Reshaping a minibinder against a Hahellaceae sulfurtransferase

The surface in question is a patch of helices and loops on a sulfurtransferase from Hahellaceae. It presents methionines, an arginine and a stretch rich in serine and proline. The binder is a helical protein of 67 residues.

Target sequence, possibly a single domain: MARTEFPTDKEGFLRDTRDWSESVAHELARAGSIELDPPRLKLLVAARDYYDQYGQAPLARSFVRHCQQQDPAVSSMTLMQYFPPSSQAGSSIKQICRIAGLPKPPGCL

Starting binder: DDFENSSIDSLYRRLFRLYELYERFKEGGMPPPEIRREIKRILRVLARYGNDEDKEMIADLMDEIDA

This is the structural model for those sequences.
């Protein structure tokens, strides 16, 4: 395999969202000690869909509403369970955007 | 600080376990009120003392559990 380098910033965000692939997502997740499974991948794909649609990385409230269009059971707790906040990993939405290869969410720290 | 962050991470772990229990009982129709009360207690602590970037998400969760 050519492990094409995927340059990231110091927080682990892809510098170019076009470098993203499912393989890159697994690498980004493992850097945060997360193993991707189908439900987590579905959230990442939904986040990229949001970005493709609105031109910006989602904030948590907007992302939950976006996901609820297809699955009304999605809630803020859903995000937290799959991407647990911590002092090292940051918020769930920050982790989702990082692993989905998106820019940092606007207005997010 | 480092001690506060360690306590906050602990509270998140407890919150996740309680939420899983709450959801299972909710599917059965009768969640024990003490589980809901403890979830709300943890959310209030996280809203006050947690990371600033989490506070809006925690507020949303509080609204959801109160509903």
């Amino acid at each position: 395999m050519a492990r094409t380098e995927f340059p990231t910033d110091k927080e682990g965000f892809l510098r170019d969202t076009r470098d993203w692939s499912e393989s890159v997502a697994h690498e980004l997740a493992r850097a945060g000690s997360i193993e991707l499974d189908p439900p987590r991948l579905k959230l990442l794909v939904a986040a990229r869909d949001y970005y493709d649609q609105y031109g910006q990385a989602p904030l948590a409230r907007s992302f939950v509403r976006h996901c609820q269009q297809q699955d009304p059971a999605v809630s803020s707790m859903t995000l937290m369970q799959y991407f647990p906040p911590s002092s090292q990993a940051g918020s769930s939405i920050k982790q989702i955007c990082r692993i989905a290869g998106l820019p940092k969410p606007p207005g997010c720290l | 600080d480092d001690f506060e962050n360690s306590s906050i991470d602990s509270l998140y772990r407890r919150l996740f376990r309680l939420y899983e229990l709450y959801e299972r009982f909710k599917e059965g129709g009768m969640p024990p009120p003490e589980i809901r009360r403890e979830i709300k207690r943890i959310l209030r602590v996280l809203a006050r003392y947690g990371n600033d970037e989490d506070k809006e998400m925690i507020a949303d969760l509080m609204d959801e559990i109160d509903a």

Each shift in binding described here, like each structure, is a computational prediction that no experiment has checked. Every variant is built on and compared with the best design so far, called the template. The first template is the starting binder, which cannot be placed reliably on the target.

1. For F16L+M57E, predicted binding shows a gain over the template. The binder now has a defined position, with L16 in helix 1 against target M80, Q81 and P84. E57 in helix 3 touches target A60 and hydrogen-bonds to the backbone of target S92 and I93. A carboxylate suits backbone NH groups far better than methionine does, though either substitution could be responsible. Both are kept.

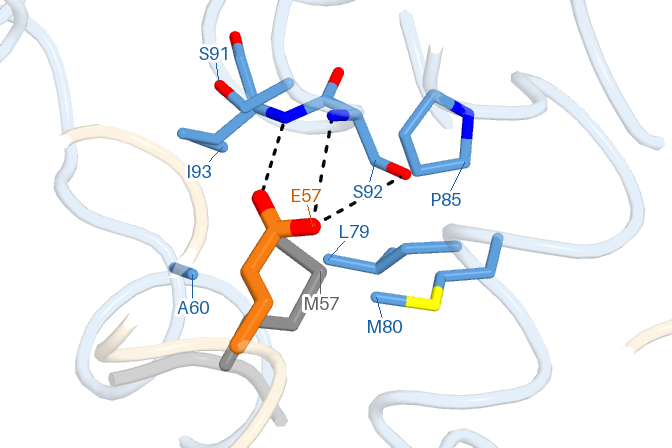
M57E near target A60, S92 and I93, with the old side chain gray, the new one orange and target residues blue. Here and below, any dashes link polar atoms that lie close in one sampled model; the text counts only contacts that most of the models share.

2. Following E53D+E64D, the modeled complex is about equally stable. The shorter D53 still touches target C108 but loses the salt bridge to target K94, and D64 no longer reaches target S75 and S76. The contacts don't explain why these losses cost so little. The template stays.

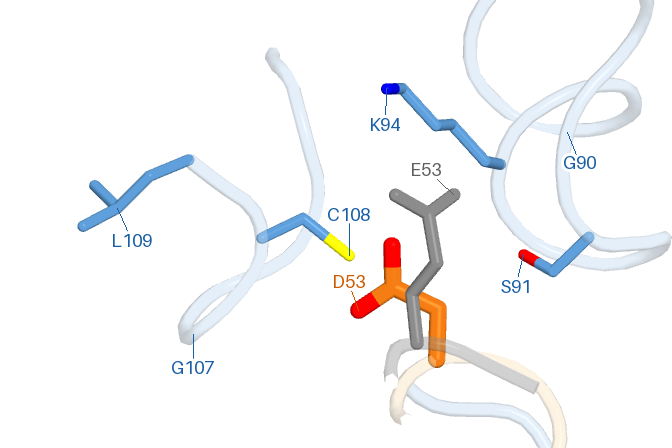
E53D beside target K94 and C108.

3. When D9Y+E53S is applied, binding is expected to weaken, and no reliable placement remains. In the template, D9 hydrogen-bonds to target S87, including its backbone, while E53 pairs with target K94. Tyrosine may be too bulky to replace a small acceptor at that loop, but its effect isn't isolated. Neither substitution is kept.

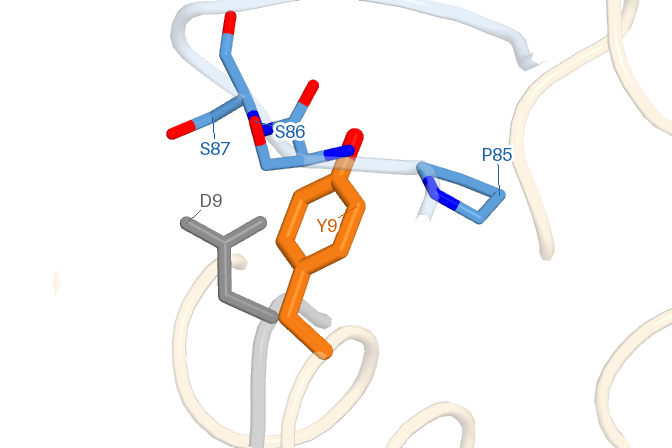
D9Y next to target P85, S86 and S87.

4. E56D+A59S+D60L looks like a better binder than the template in the prediction. Position 60 trades a salt bridge with target R61 for leucine packing against target A60, R61, V64 and S76, which suggests that this patch rewards nonpolar cover. S59 gives target R61 a new hydrogen bond, while D56, like the glutamate before it, only grazes the surface. All three carry forward.

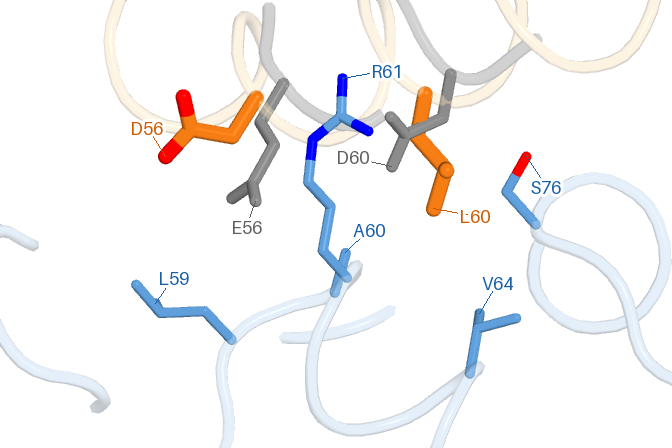
D60L and E56D with target L59, A60, R61, V64 and S76.

5. Modeled next is E53D+D54Q+E57R, which appears to impair binding severely and is dropped. The binder loses its defined position, in which E53 pairs with target K94, D54 touches target S91 and E57 bonds to target S92 and I93. E53D was tolerated in variant 2, so E57R is a natural suspect: arginine cannot accept hydrogen bonds as glutamate does. D54Q may also contribute.

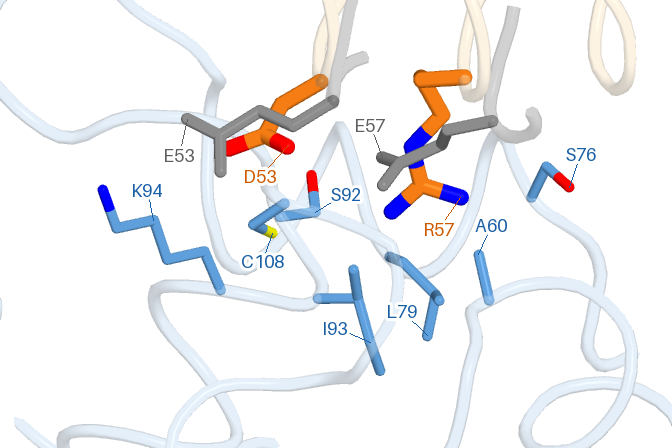
E57R and E53D around target S92, I93, K94 and C108.

6. For E53L+E57Y+L60M, the computed result is a loss of binding relative to the template. L53 meets target P105 and C108 in place of the salt bridge, and M60 keeps leucine's partners. Y57 shifts its backbone hydrogen bonds from target S92 and I93 to target S76 and M80, while L16 loses target P84 and L61 loses target M77. The large ring plausibly disturbs the fit, and the template stands.

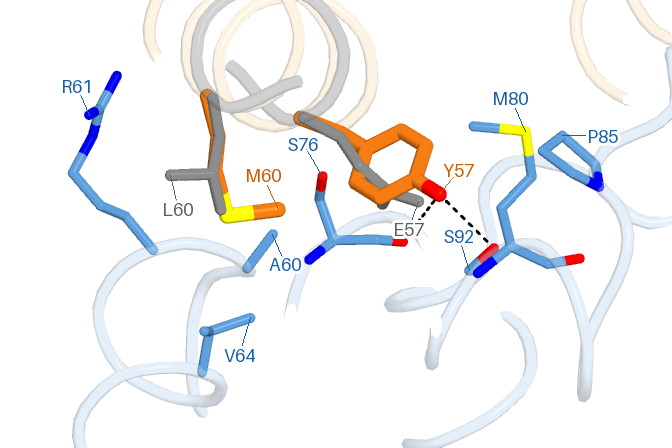
E57Y and L60M among target A60, V64, S76, M80 and S92.

7. Following L16F+L60A+L61I, the complex is predicted to be less stable. F16 retains only target Q81, binder A60 only target R61, and I61 only target S76. All three lose nonpolar partners that the leucines reach, so side-chain shape probably matters alongside hydrophobicity. The leucines stay.

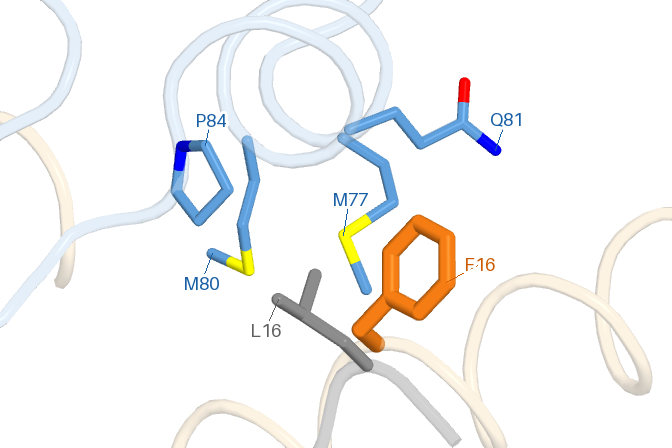
L16F facing target M80, Q81 and P84.

8. With E64K, the hold on the target should weaken, according to the prediction. E64 lies against target S75 and hydrogen-bonds to target S76 at the start of a helix, where negative charge is generally welcome. Lysine finds no lasting partner, and elsewhere E53 loses its salt bridge and E57 its bond to the backbone of target S92. Since D64 lost its contacts harmlessly in variant 2, charge reversal is the likelier cause. E64 is retained.

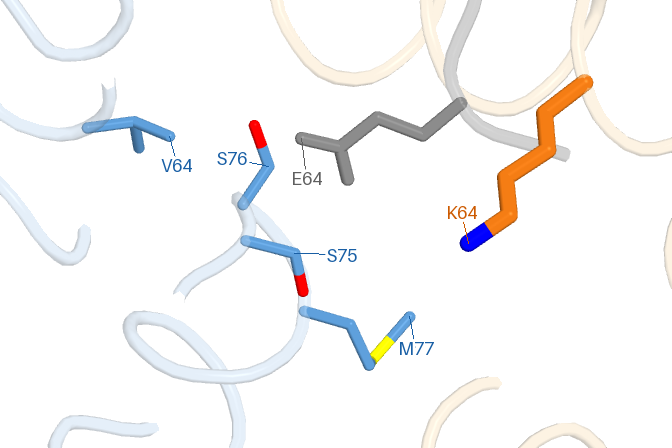
E64K by target S75, S76 and M77.

9. Y19V is predicted to be a far better binder than the template. Tyrosine touches only target M77, whereas valine fits against both target M77 and M80. Y22 and E23 also reach target M77 and Y12 reaches target S86, although L61 leaves target S76. The smaller side chain seemingly lets helix 1 settle over the methionines. This becomes the template.

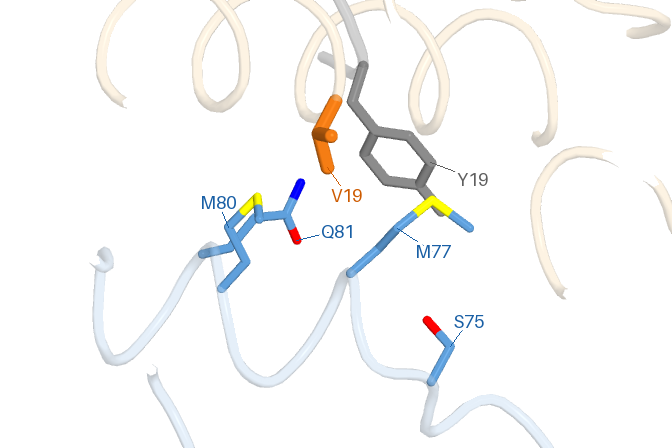
Y19V opposite target M77 and M80.

10. Y12N+E53A, as modeled, appears to enhance binding. N12 keeps target P85 but lets go of target S86, and A53 gives up the salt bridge to target K94, merely brushing the loop around target C108. Meanwhile D56 gains target L59 and a bond to the backbone of target R61. Trimming may let the binder reseat, but L61 and I65 lose methionine contacts, so the explanation is incomplete. Both substitutions are kept.

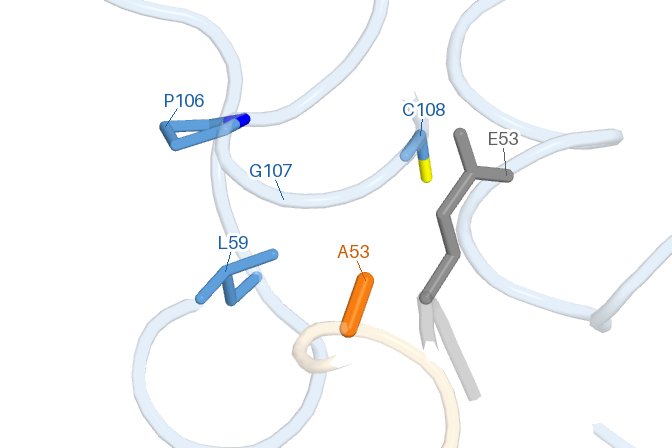
E53A near target L59, P106, G107 and C108, with the old binder overlaid on the new pose.

11. For L15K+E23K, predicted binding falls far below the template's, with no dependable placement left. L15 normally rests on target M80 and E23 on target M77. Pushing a charge into the leucine-methionine contact is probably costly, though the charge reversal at 23 could add to it. The pair is discarded.

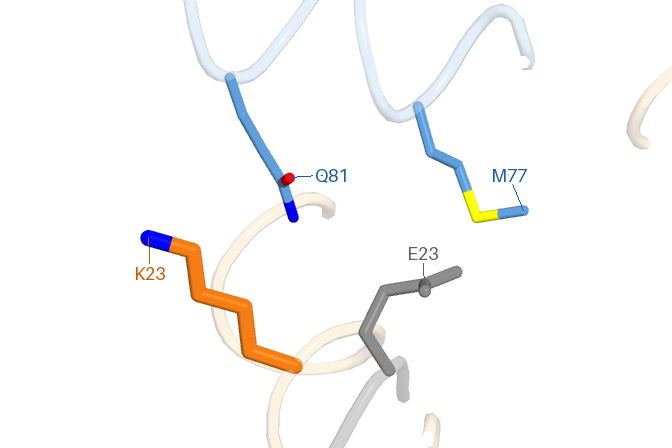
E23K near target M77 and Q81, with the variant overlaid on the earlier design's pose.

12. Following N5K, the computed complex is about as stable as before. Both side chains touch target S87, so this spot near the binder's N-terminus seems to tolerate extra length and charge. N5 stays.

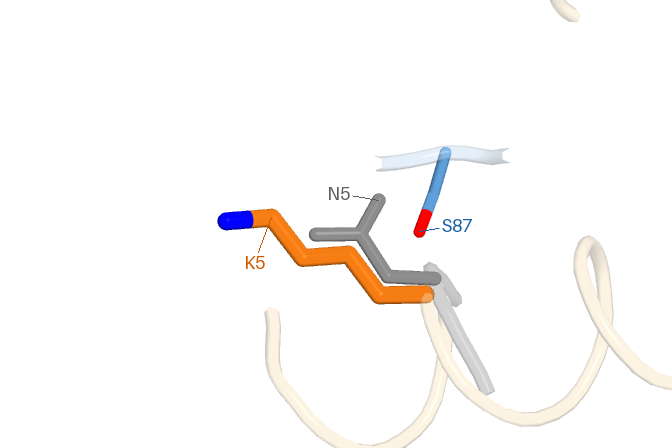
N5K alongside target S87.

13. When D9Q+D56N is applied, binding is expected to weaken sharply. N56 preserves the aspartate's contacts with target L59, A60 and R61. Q9, however, loses the hydrogen bonds to target S87, and N5 slips off that residue too. Together with variant 3, this points toward position 9, although the charge removed at 56 may also count. Both aspartates remain.

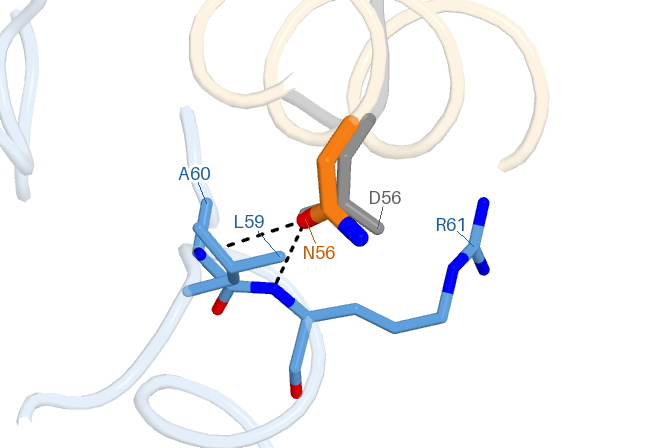
D56N with target L59, A60 and R61.

14. E23Q+R48I looks like neither a better nor a worse binder in the prediction. Q23 stays on target M77 and adds a hydrogen bond to target Q81, while position 48, in helix 2, makes no lasting contact either way. The template is unchanged.

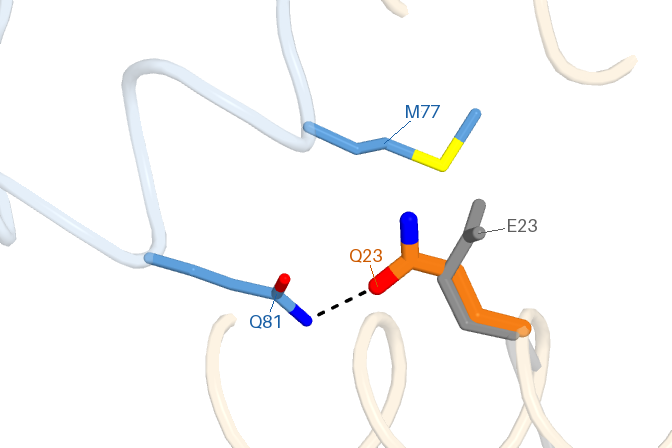
E23Q beside target M77 and Q81.

15. The modeled E23D+D52N+E64R variant appears to impair binding greatly. D23 falls almost out of reach of target M77. R64 touches target S75 and M77 but lacks the hydrogen bonds to target S76, echoing the trouble with a positive charge in variant 8. New links from N52 to target S87 and from D56 to target R61 apparently don't compensate. None of the three is kept.

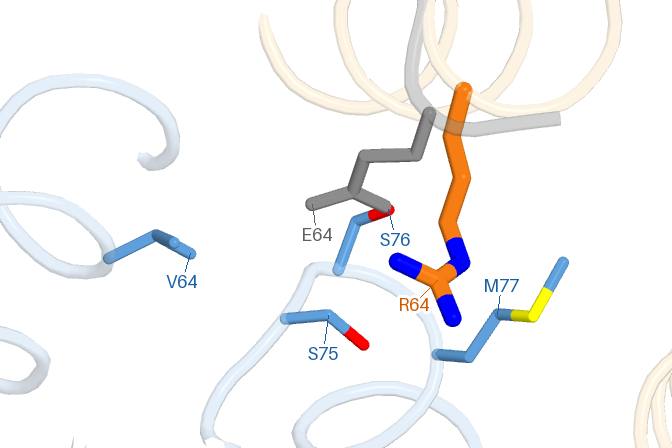
E64R near target S75, S76 and M77.

16. For E20M+I42T, computed binding is on a par with the template, which stays. M20 lies against target Q81, which glutamate only skims, and position 42 remains off the interface. I8 picks up target S87 while E57 loses a backbone bond to target S92, so small effects may cancel.

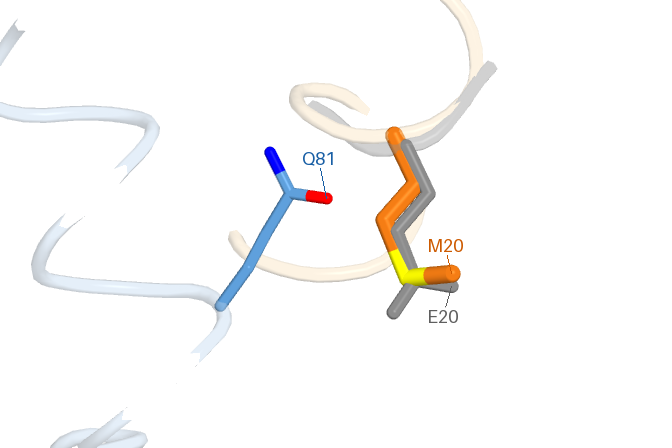
E20M next to target Q81.

17. Following K26R+R48I, predicted stability of the complex is essentially the same. R26 just brushes target M77, where lysine has no regular contact, and position 48 again takes no part. Neither is adopted.

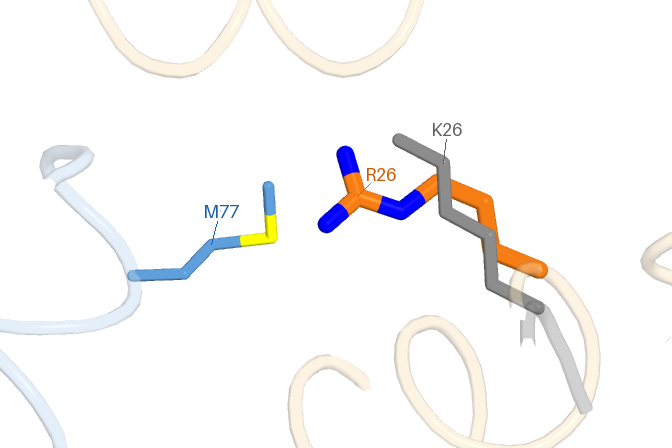
K26R by target M77.

18. With L15Q, binding is predicted to weaken drastically. Glutamine leaves target M80 for target P85 and S86 and the backbone of target S87. The rest of helix 1 adjusts: L18 and Y22 meet target M80 and N12 bonds to target S87, while D9 loses its hydrogen bonds there. This single substitution suggests that a nonpolar residue at 15 keeps the helix in register, consistent with variant 11. L15 stays.

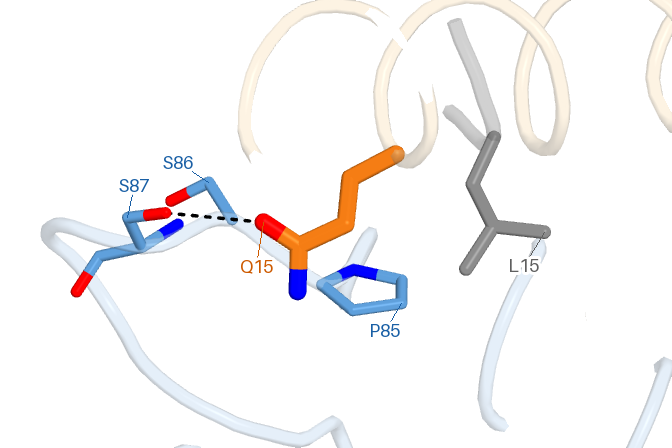
L15Q near target P85, S86 and S87, with the old binder overlaid on the new pose.

19. E23Q alone looks about equal to the template in predicted binding. As in variant 14, it keeps target M77 and adds a hydrogen bond to target Q81, perhaps one that is worth little in competition with water. It is not carried forward.

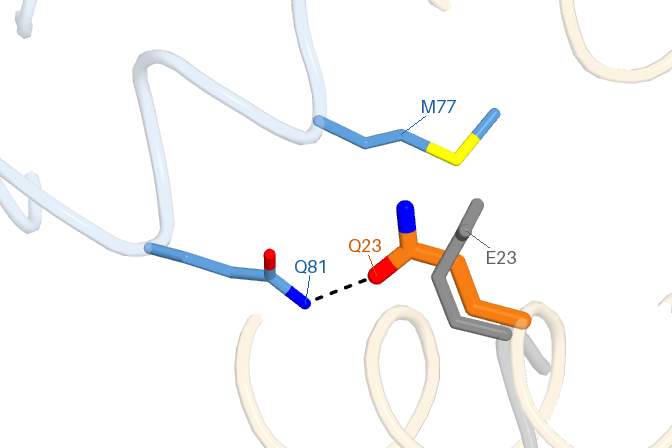
E23Q with target M77 and Q81.

The best design overall is variant 10, which carries Y12N+F16L+Y19V+E53A+E56D+M57E+A59S+D60L. It has a confidently modeled interface and is predicted to bind far better than the start.

Final binder: DDFENSSIDSLNRRLLRLVELYERFKEGGMPPPEIRREIKRILRVLARYGNDADKDEISLLMDEIDA

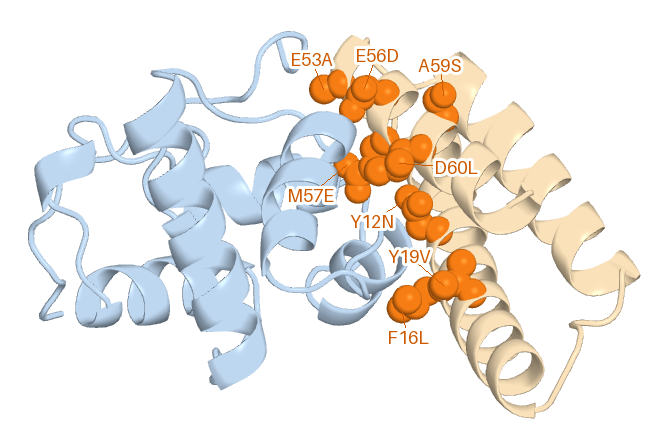
The whole final complex, target pale blue and binder pale orange, with side chains that differ from the start as orange spheres.

The predictions favor a binder that covers the target's nonpolar surface with aliphatic side chains from helices 1 and 3. Binder L15, L16, V19 and L61 lie over target M77 and M80, and L60 sits by target A60 and V64. The cleanest evidence is for valine over tyrosine at 19 and leucine over glutamine at 15.

Around that center, they favor acidic side chains that hydrogen-bond to the target's backbone: D9 at target S87, D56 at target A60 and R61, E57 at target S92 and I93, and E64 at target S76. Binder S59 and D63 give target R61 a hydrogen bond and a salt bridge, whereas the salt bridge to target K94 seems dispensable. Extra contacts at binder positions 20, 23 and 26 bring no clear predicted gain. The things to avoid are a polar residue at 15, a positive charge at 64 and, judging from combined substitutions only, replacing the acids at 9 and 57 or the leucines at 16, 60 and 61.